Scientist: The target is a DUF6973 domain-containing protein from Nocardia, possibly just one domain of it, and the binder is a 63-residue minibinder.

Target: MGAGRARDHELAEAAMLDDLSIGDKIRFYRIMTEAEDIALGVYEGDTEQDDHTDAFRHAYWNALLTQEFGADWPTEYGSKHEGRPDNAAVREAMDLHNNEIGRTIALQNPDADPEELQQLVKDAVARGDTVVIDQGHELSFSDDVKVGDTVDSDVFNENPRFLPGSPLPDDKPSPK

Starting binder: MSRKDQLELIQIKAYVKKAIYVLKKSKKELRKLGSELKKKYEGNPELVKAIDKIFEDFLKMVK

Predicted starting complex, target first:
């Protein structure tokens, strides 16, 4: 395990949480719990990882965070959280994109209540603004994969790609 | 820009964020990364333009 780099990354994420006031810590954890709880009821049959539920949860989580903290704090936090060394590259890309979709929805709808935000995020997932991981282990737009047809996350976890498969000459793609 | 290109850009953007927030790459290192990415995608002018925009926006965040 790459303990040294993982610990540095965990410390940076933890430092951002530690810097919040007590009240802001409470709001952060309430928002996280709300997003997790609401997402469980949205897409029947999903595994809650790499799928439409996961896309909804990340977007709704970030929409709520943006309403509470503005867009800047959740952008930095999400980049550190999703960029952890033990996160597969395609999952990192999926989560960062879906987080950004959620922040954009909140900025465009500053007066939306939680039920309105939930519907806006559902609509975004349905029209393909968000991304999921398909059975080929690649990113796909959420409208190009049926609910229930995303990757089997247990199979994906057996051979995750920790670096993007395409962007850099000095990055090696994961085996297929 | 095609949906395939958009998916590629999503992954490029994630790597740039990782380079900035996790790997703590310098402005010089980020400029080198940008040049390498543009060379890799040189046959796709729309994607090269989008990569330029990503780096223009993110280089403002780095010393």
């Amino acid at each position: 395990m790459g303990a040294g780099r993982a610990r540095d990354h965990e410390l940076a994420e933890a430092a951002m949480l530690d810097d919040l006031s007590i009240g802001d810590k409470i709001r952060f954890y309430r928002i996280m719990t709300e997003a997790e709880d609401i997402a469980l009821g949205v897409y029947e049959g999903d595994t809650e990882q790499d799928d439409h539920t996961d896309a909804f949860r990340h977007a709704y989580w970030n929409a709520l965070l943006t309403q509470e903290f503005g867009a800047d704090w959740p952008t930095e936090y999400g980049s550190k959280h999703e960029g952890r060394p033990d996160n597969a590259a395609v999952r990192e890309a999926m989560d960062l994109h879906n987080n950004e979709i959620g922040r954009t929805i909140a900025l465009q709808n500053p007066d939306a209540d939680p039920e309105e935000l939930q519907q806006l995020v559902k609509d975004a997932v349905a029209r393909g603004d968000t991304v999921v991981i398909d059975q080929g282990h690649e990113l796909s737009f959420s409208d190009d994969v049926k609910v229930g047809d995303t990757v089997d996350s247990d199979v994906f976890n057996e051979n995750p790609r920790f670096l993007p498969g395409s962007p850099l000459p000095d990055d090696k793609p994961s085996p297929k | 820009m095609s949906r395939k290109d958009q998916l590629e850009l999503i992954q490029i953007k994630a790597y740039v964020k990782k380079a900035i927030y996790v790997l703590k790459k310098s402005k010089k290192e980020l400029r080198k990364l940008g040049s390498e990415l543009k060379k890799k995608y040189e046959g796709n002018p729309e994607l090269v333009k989008a990569i330029d925009k990503i780096f223009e926006d993110f280089l403002k965040m780095v010393k």

Where do they meet?

Colleague: The binder's first helix lies across target helices carrying S79, E92, A93 and H97, and reaches a strand bearing L139 and F141. All structures and binding effects here are computed, not measured, and may be mistaken. Each trial makes swaps in the parent, the best binder so far.

Scientist: Will the target be bound less tightly after I10L+Y41H?

Colleague: Yes, far less tightly, the prediction says. Binder I10 sits against target A93, H97, L139 and F141, while Y41, on the second helix, has no lasting contact. The variant has no reliable placement, so new contacts can't be read. Leucine branches farther from the backbone and may fit this patch poorly.

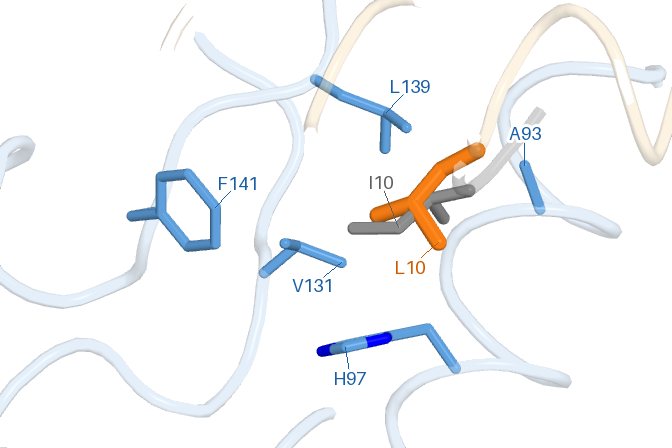
I10L near target A93, H97, L139 and F141, with the old side chain gray, the new one orange and target residues blue. The close-ups each come from a single predicted structure, whose polar contacts are dashed; the discussion ignores those that don't recur across predictions.

Scientist: Say whether I10Q+K17Y raises binding.

Colleague: It doesn't; predicted binding falls sharply. Q10 hydrogen-bonds to target H97 but gives up A93, L139 and F141. Y17 keeps lysine's contact with target L96 and adds S79. A polar amide probably replaces hydrophobic packing badly, though either swap could contribute.

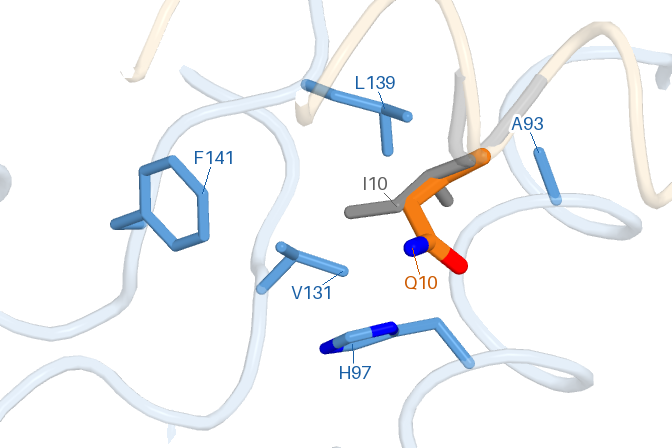
I10Q among target A93, H97, L139 and F141.

Scientist: What's the binding outcome of K18H+L23N?

Colleague: A predicted improvement, making this the parent. K18 has a salt bridge to target E92 and a hydrogen bond to G83's backbone. H18 rests against both and hydrogen-bonds to E92, perhaps benefiting from being less flexible. N23 loses leucine's faint touch on target R5. Neither swap can take sole credit.

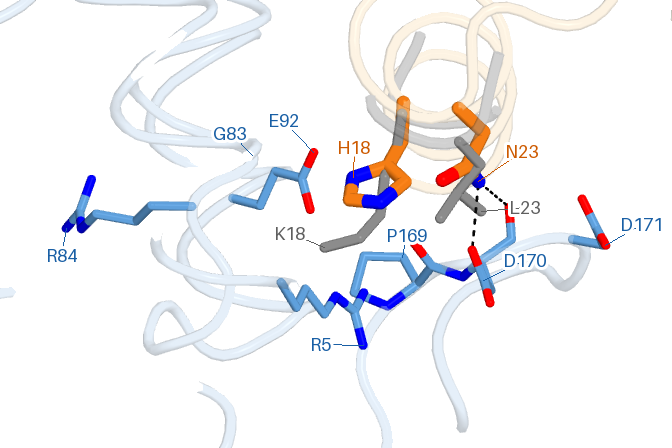
K18H+L23N with target R5, G83 and E92.

Scientist: Will the target be bound less tightly after Y15W+H18Y?

Colleague: Yes, less tightly in the prediction. W15 reaches target P167, where tyrosine has no stable contact. Y18 adds target P173 but lacks the hydrogen bond to E92. The binder shifts, and its Y21 leaves target E76, suggesting the larger rings are awkward to accommodate.

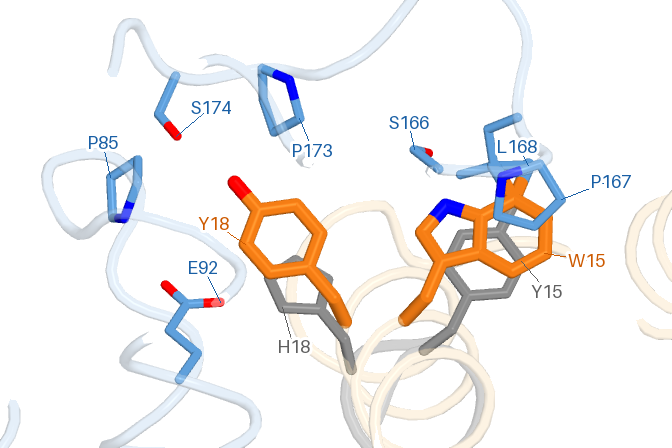
Y15W+H18Y near target E92, P167 and P173.

Scientist: Say whether A14L+Y21R raises binding.

Colleague: It doesn't; it greatly lowers modelled binding. A14 touches only target A93, whereas leucine also meets A89, E92 and L163. R21 merely grazes target S79 and K80, where tyrosine lies on E76 and S79. The binder moves, pulling its I10 off target F141. Leucine may act as a wedge, and losing the ring may hurt too.

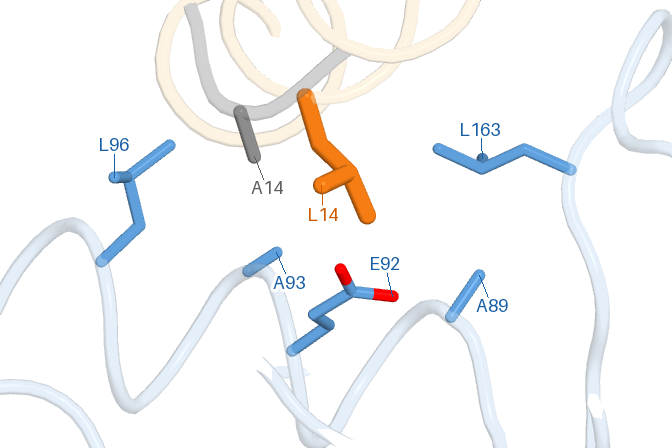
A14L beside target A89, E92, A93 and L163.

Scientist: What's the binding outcome of L7I+V22P?

Colleague: A predicted reduction. I7 keeps leucine's contacts with target L139, S140 and F141. P22 trades target G83 for D8 and H9, and binder Y21 loses E76. Proline lacks the backbone NH a helix uses, so distortion is a plausible cause.

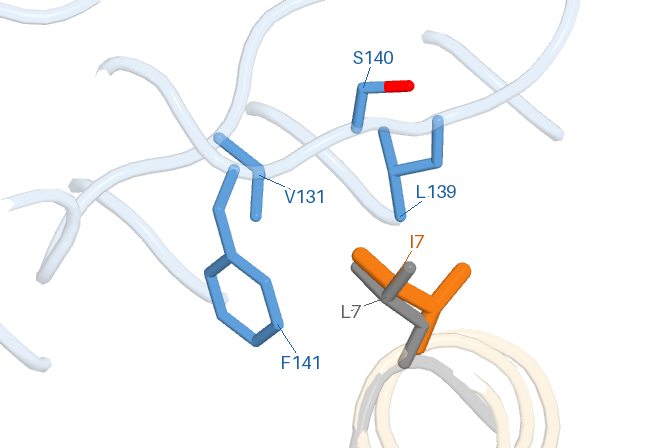
L7I against target L139, S140 and F141.

Scientist: Will the target be bound less tightly after I10V+Q11N?

Colleague: No, about equally tightly, as modelled. V10 loses target F141 but holds A93, H97 and L139, and N11 moves from L139 to P167 and L168. Valine shares isoleucine's branching next to the backbone, which may be why it seems to fit where leucine and glutamine don't.

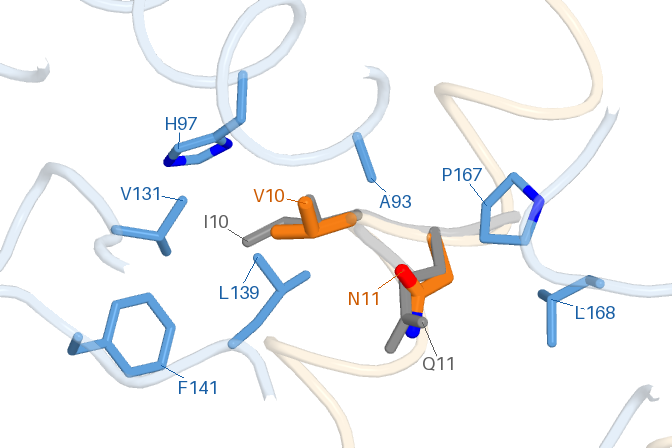
I10V+Q11N with target A93, H97, L139, P167 and L168.

Scientist: Say whether R3Q+K25L raises binding.

Colleague: It doesn't; predicted binding is flat. Q3 stays on target F141, replacing salt bridges to D143 and D144 with a hydrogen bond to D144. Those bridges may be worth little, as is common near solvent. Binder position 25, in a loop, has no lasting contact either way.

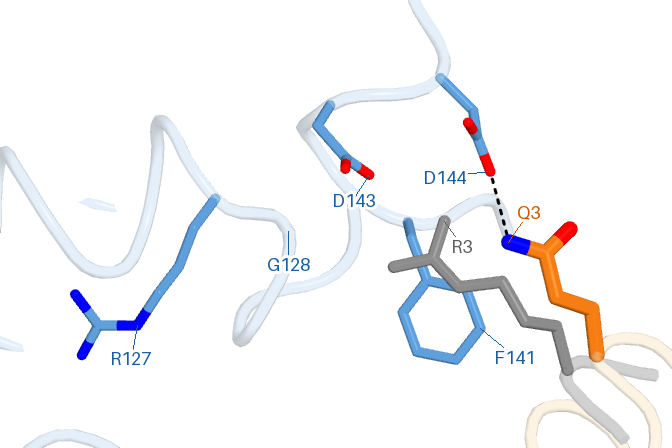
R3Q near target F141, D143 and D144.

Scientist: What's the binding outcome of E8N+K25I?

Colleague: No meaningful shift is predicted. Neither original residue engages the target. N8 just brushes target P169 and D170, and I25 stays clear. Binder K40 gains a salt bridge to target D171, without evident benefit.

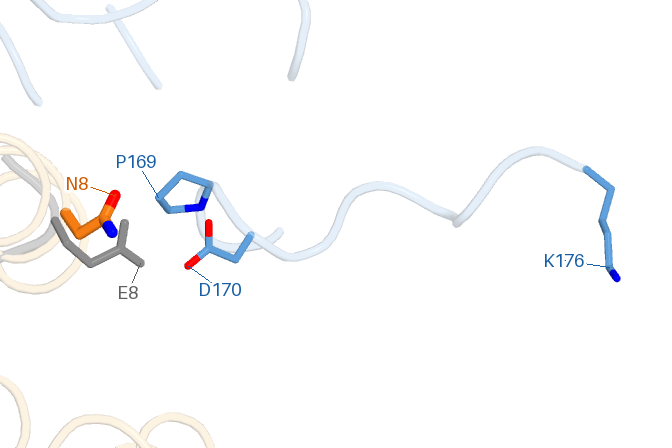
E8N near target P169 and D170.

Scientist: Will the target be bound less tightly after E8K+Y15F?

Colleague: No, the prediction is about equal. Both positions gain contacts: K8 pairs with target D170, and F15 leans on L168. That stretch near the target's C terminus may be too mobile to give much grip.

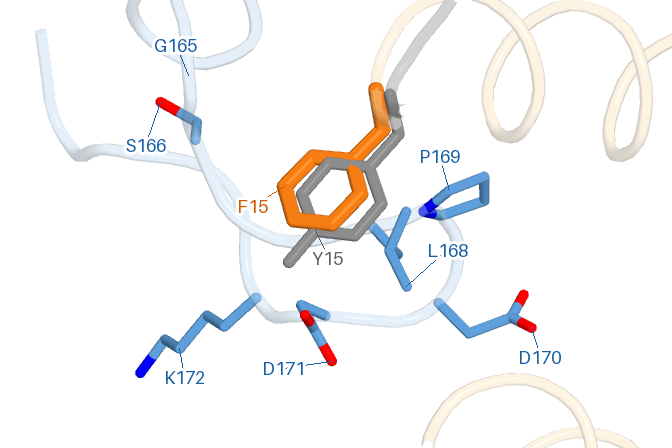
Y15F near target L168, P169 and D170.

Scientist: Say whether R3Y+K13R raises binding.

Colleague: It doesn't; computed binding stays level. Y3 keeps target F141 without the bridges to D143 and D144, again suggesting that charge is optional there. R13 preserves lysine's salt bridge to target E100.

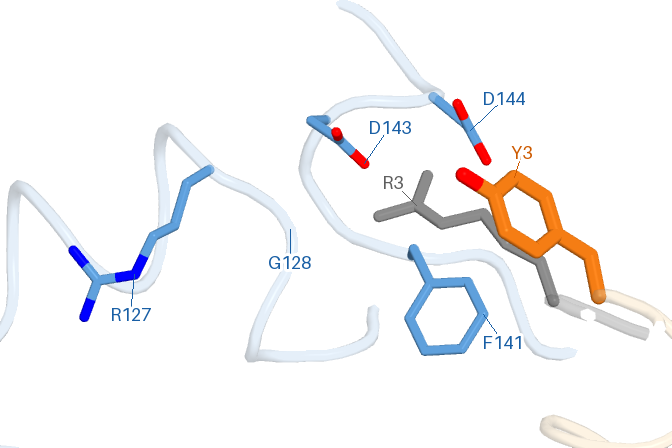
R3Y beside target F141, D143 and D144.

Scientist: What's the binding outcome of L7K+K17Q?

Colleague: An improvement in predicted binding, so this becomes the parent. K7 loses target S140 but still lies along L139 and F141, adding a hydrogen bond to L139's backbone. Lysine can pack with its carbon chain while its tip bonds. Q17 keeps target L96 and hydrogen-bonds to S79, shedding both a salt bridge to E100 and a repulsive approach to R103. Binder Y21 and F58 also reach target T75, and V22 moves from G83 to H9. Either swap might drive the gain.

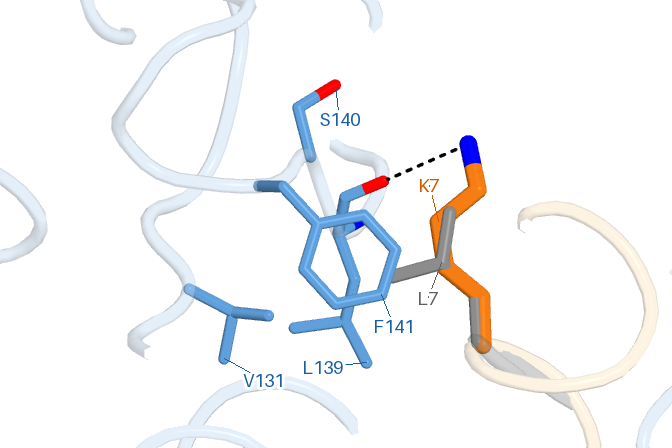
L7K against target L139, S140 and F141.

Scientist: Will the target be bound less tightly after A14S+Y15F?

Colleague: No, about as tightly, by prediction. S14 keeps alanine's contact with target A93, and F15 meets L168 as tyrosine does in this parent. Serine is apparently small enough, and tyrosine's hydroxyl looks dispensable.

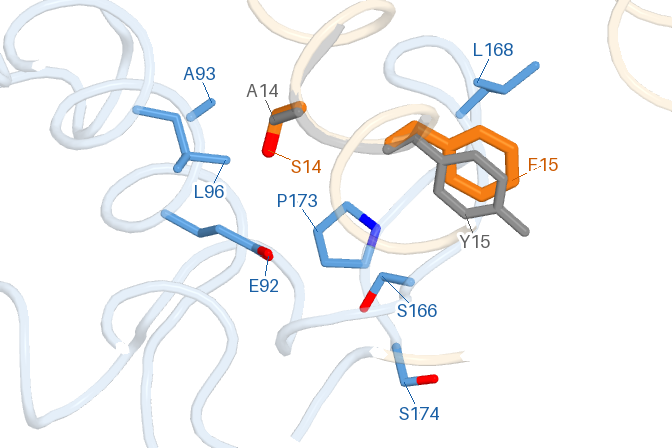
A14S+Y15F with target A93 and L168.

Scientist: Say whether K25E+F58L raises binding.

Colleague: It doesn't; modelled binding is much the same. E25 stays off the target, like lysine. L58, on the third helix, loses phenylalanine's contact with target T75, while binder M61 picks up A71. This edge seems forgiving.

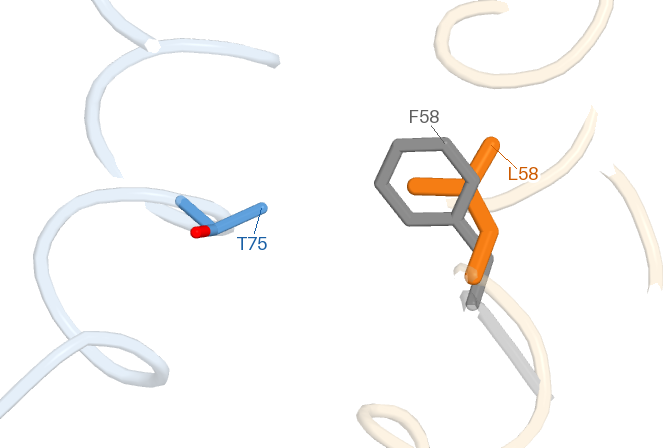
F58L near target T75.

Scientist: What's the binding outcome of R3K+A14S?

Colleague: No real shift in the prediction. K3 retains target F141 and the bridge to D144, losing D143, and S14 again sits on A93. Every residue tried at binder position 3 touches F141, which may matter more than charge.

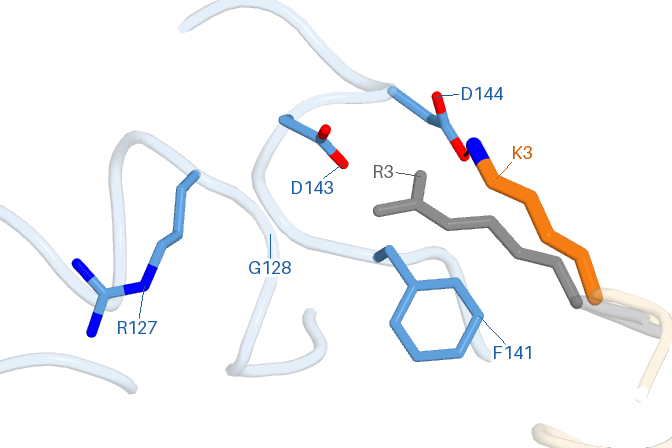
R3K with target F141, D143 and D144.

Scientist: Will the target be bound less tightly after A14G+K25E?

Colleague: Yes, weaker binding is predicted. G14 loses target A93 and only skims E92 and L96. E25 remains out of contact and was tolerated alongside F58L, so glycine is the likelier cause. It removes a packing methyl group and tends to loosen helices.

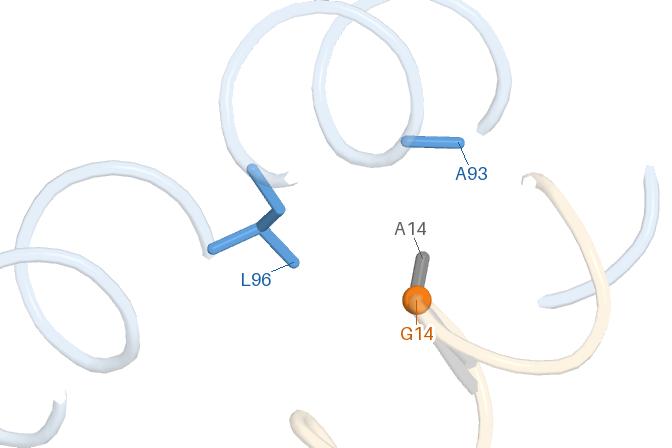
A14G beside target A93 and L96.

Scientist: Say whether E8K+V22R raises binding.

Colleague: It doesn't; predicted binding holds steady. K8 gains target P169 and a salt bridge to D170. Where valine just touches target H9, R22 hydrogen-bonds to H9 and G83 and lies against K80. But binder Y21 and F58 leave target T75, so gains and losses may cancel.

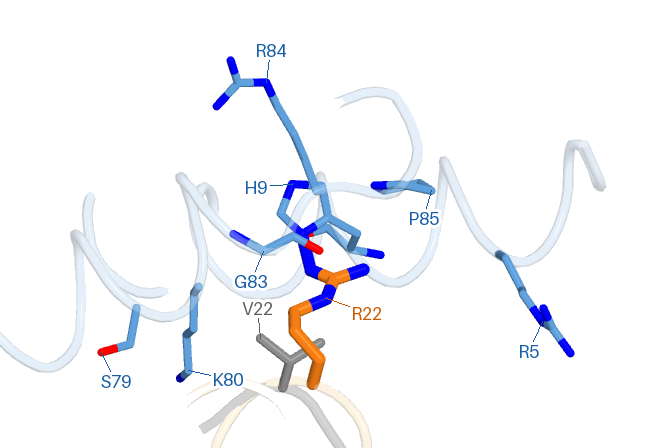
V22R among target H9, K80 and G83.

Scientist: What's the binding outcome of Q11K+Y41H?

Colleague: No meaningful computed shift. K11 rests on target L139 as glutamine does, and position 41 stays away from the target. Y41H looks harmless here, which points to I10L as the trouble in their earlier pairing, though the parent differs.

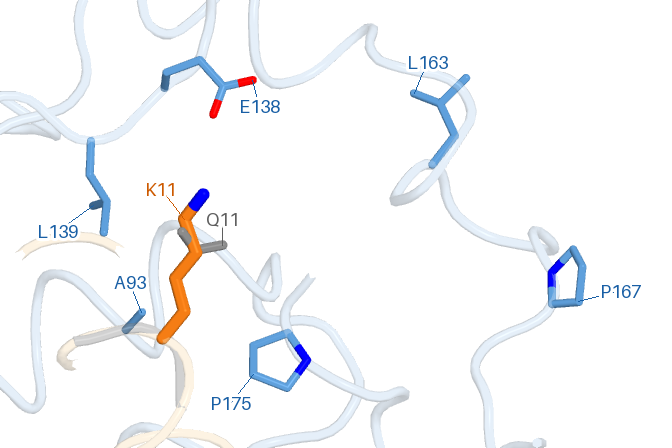
Q11K near target L139.

Scientist: Will the target be bound less tightly after I12K+Y41F?

Colleague: No, about equally tightly in the model. Neither position holds a contact with the target before or after. Binder K24 nears the like-charged target K80, at no apparent cost.

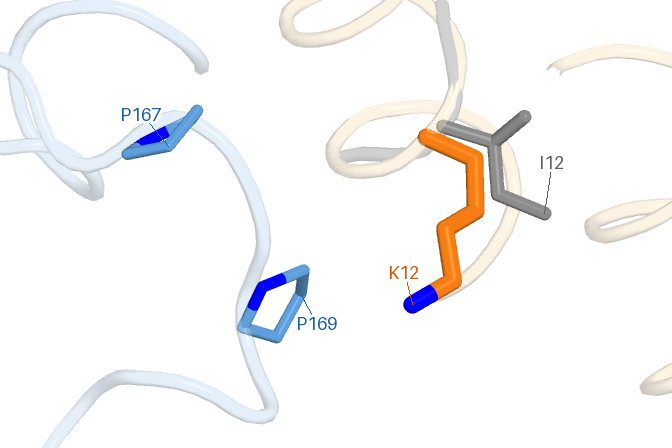
I12K with target P167 and P169.

Scientist: Which design is best overall?

Colleague: The one carrying L7K+K17Q+K18H+L23N. Its modelled interface is confident, and its predicted binding is far better than the start's.

Final binder: MSRKDQKELIQIKAYVQHAIYVNKKSKKELRKLGSELKKKYEGNPELVKAIDKIFEDFLKMVK

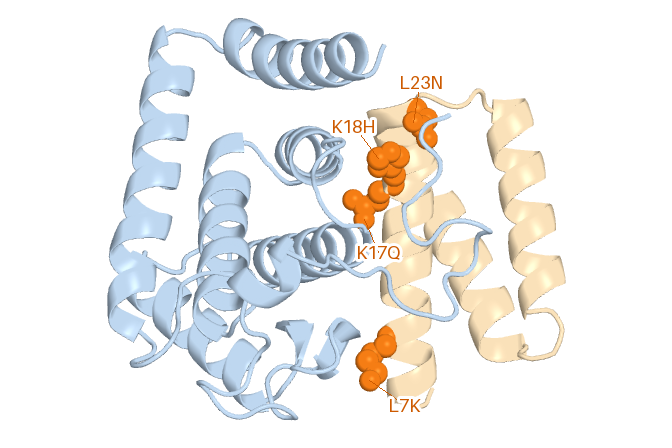
The final complex, with the target pale blue, the binder pale orange and side chains changed from the start as orange spheres.

Scientist: What does this target want from a binder?

Colleague: The predictions favor a first helix with isoleucine or valine at 10, against target A93, H97 and L139, and small alanine or serine at 14, over A93. They favor K7 bonding to the target strand together with neutral Q17 reaching S79, and H18 bonding to E92, which arrives alongside N23. Binder Y21 on target T75, E76 and S79, and a positive residue at 13 facing E100, look worth keeping, though neither is tested alone.

Binder positions 3, 8, 11, 25 and 41 appear permissive, and extra salt bridges to target D170 or D171 bring no predicted gain. Allowing for the paired swaps, avoid leucine or glutamine at 10, glycine or leucine at 14, enlarging the rings at 15 and 18 together, and proline at 22.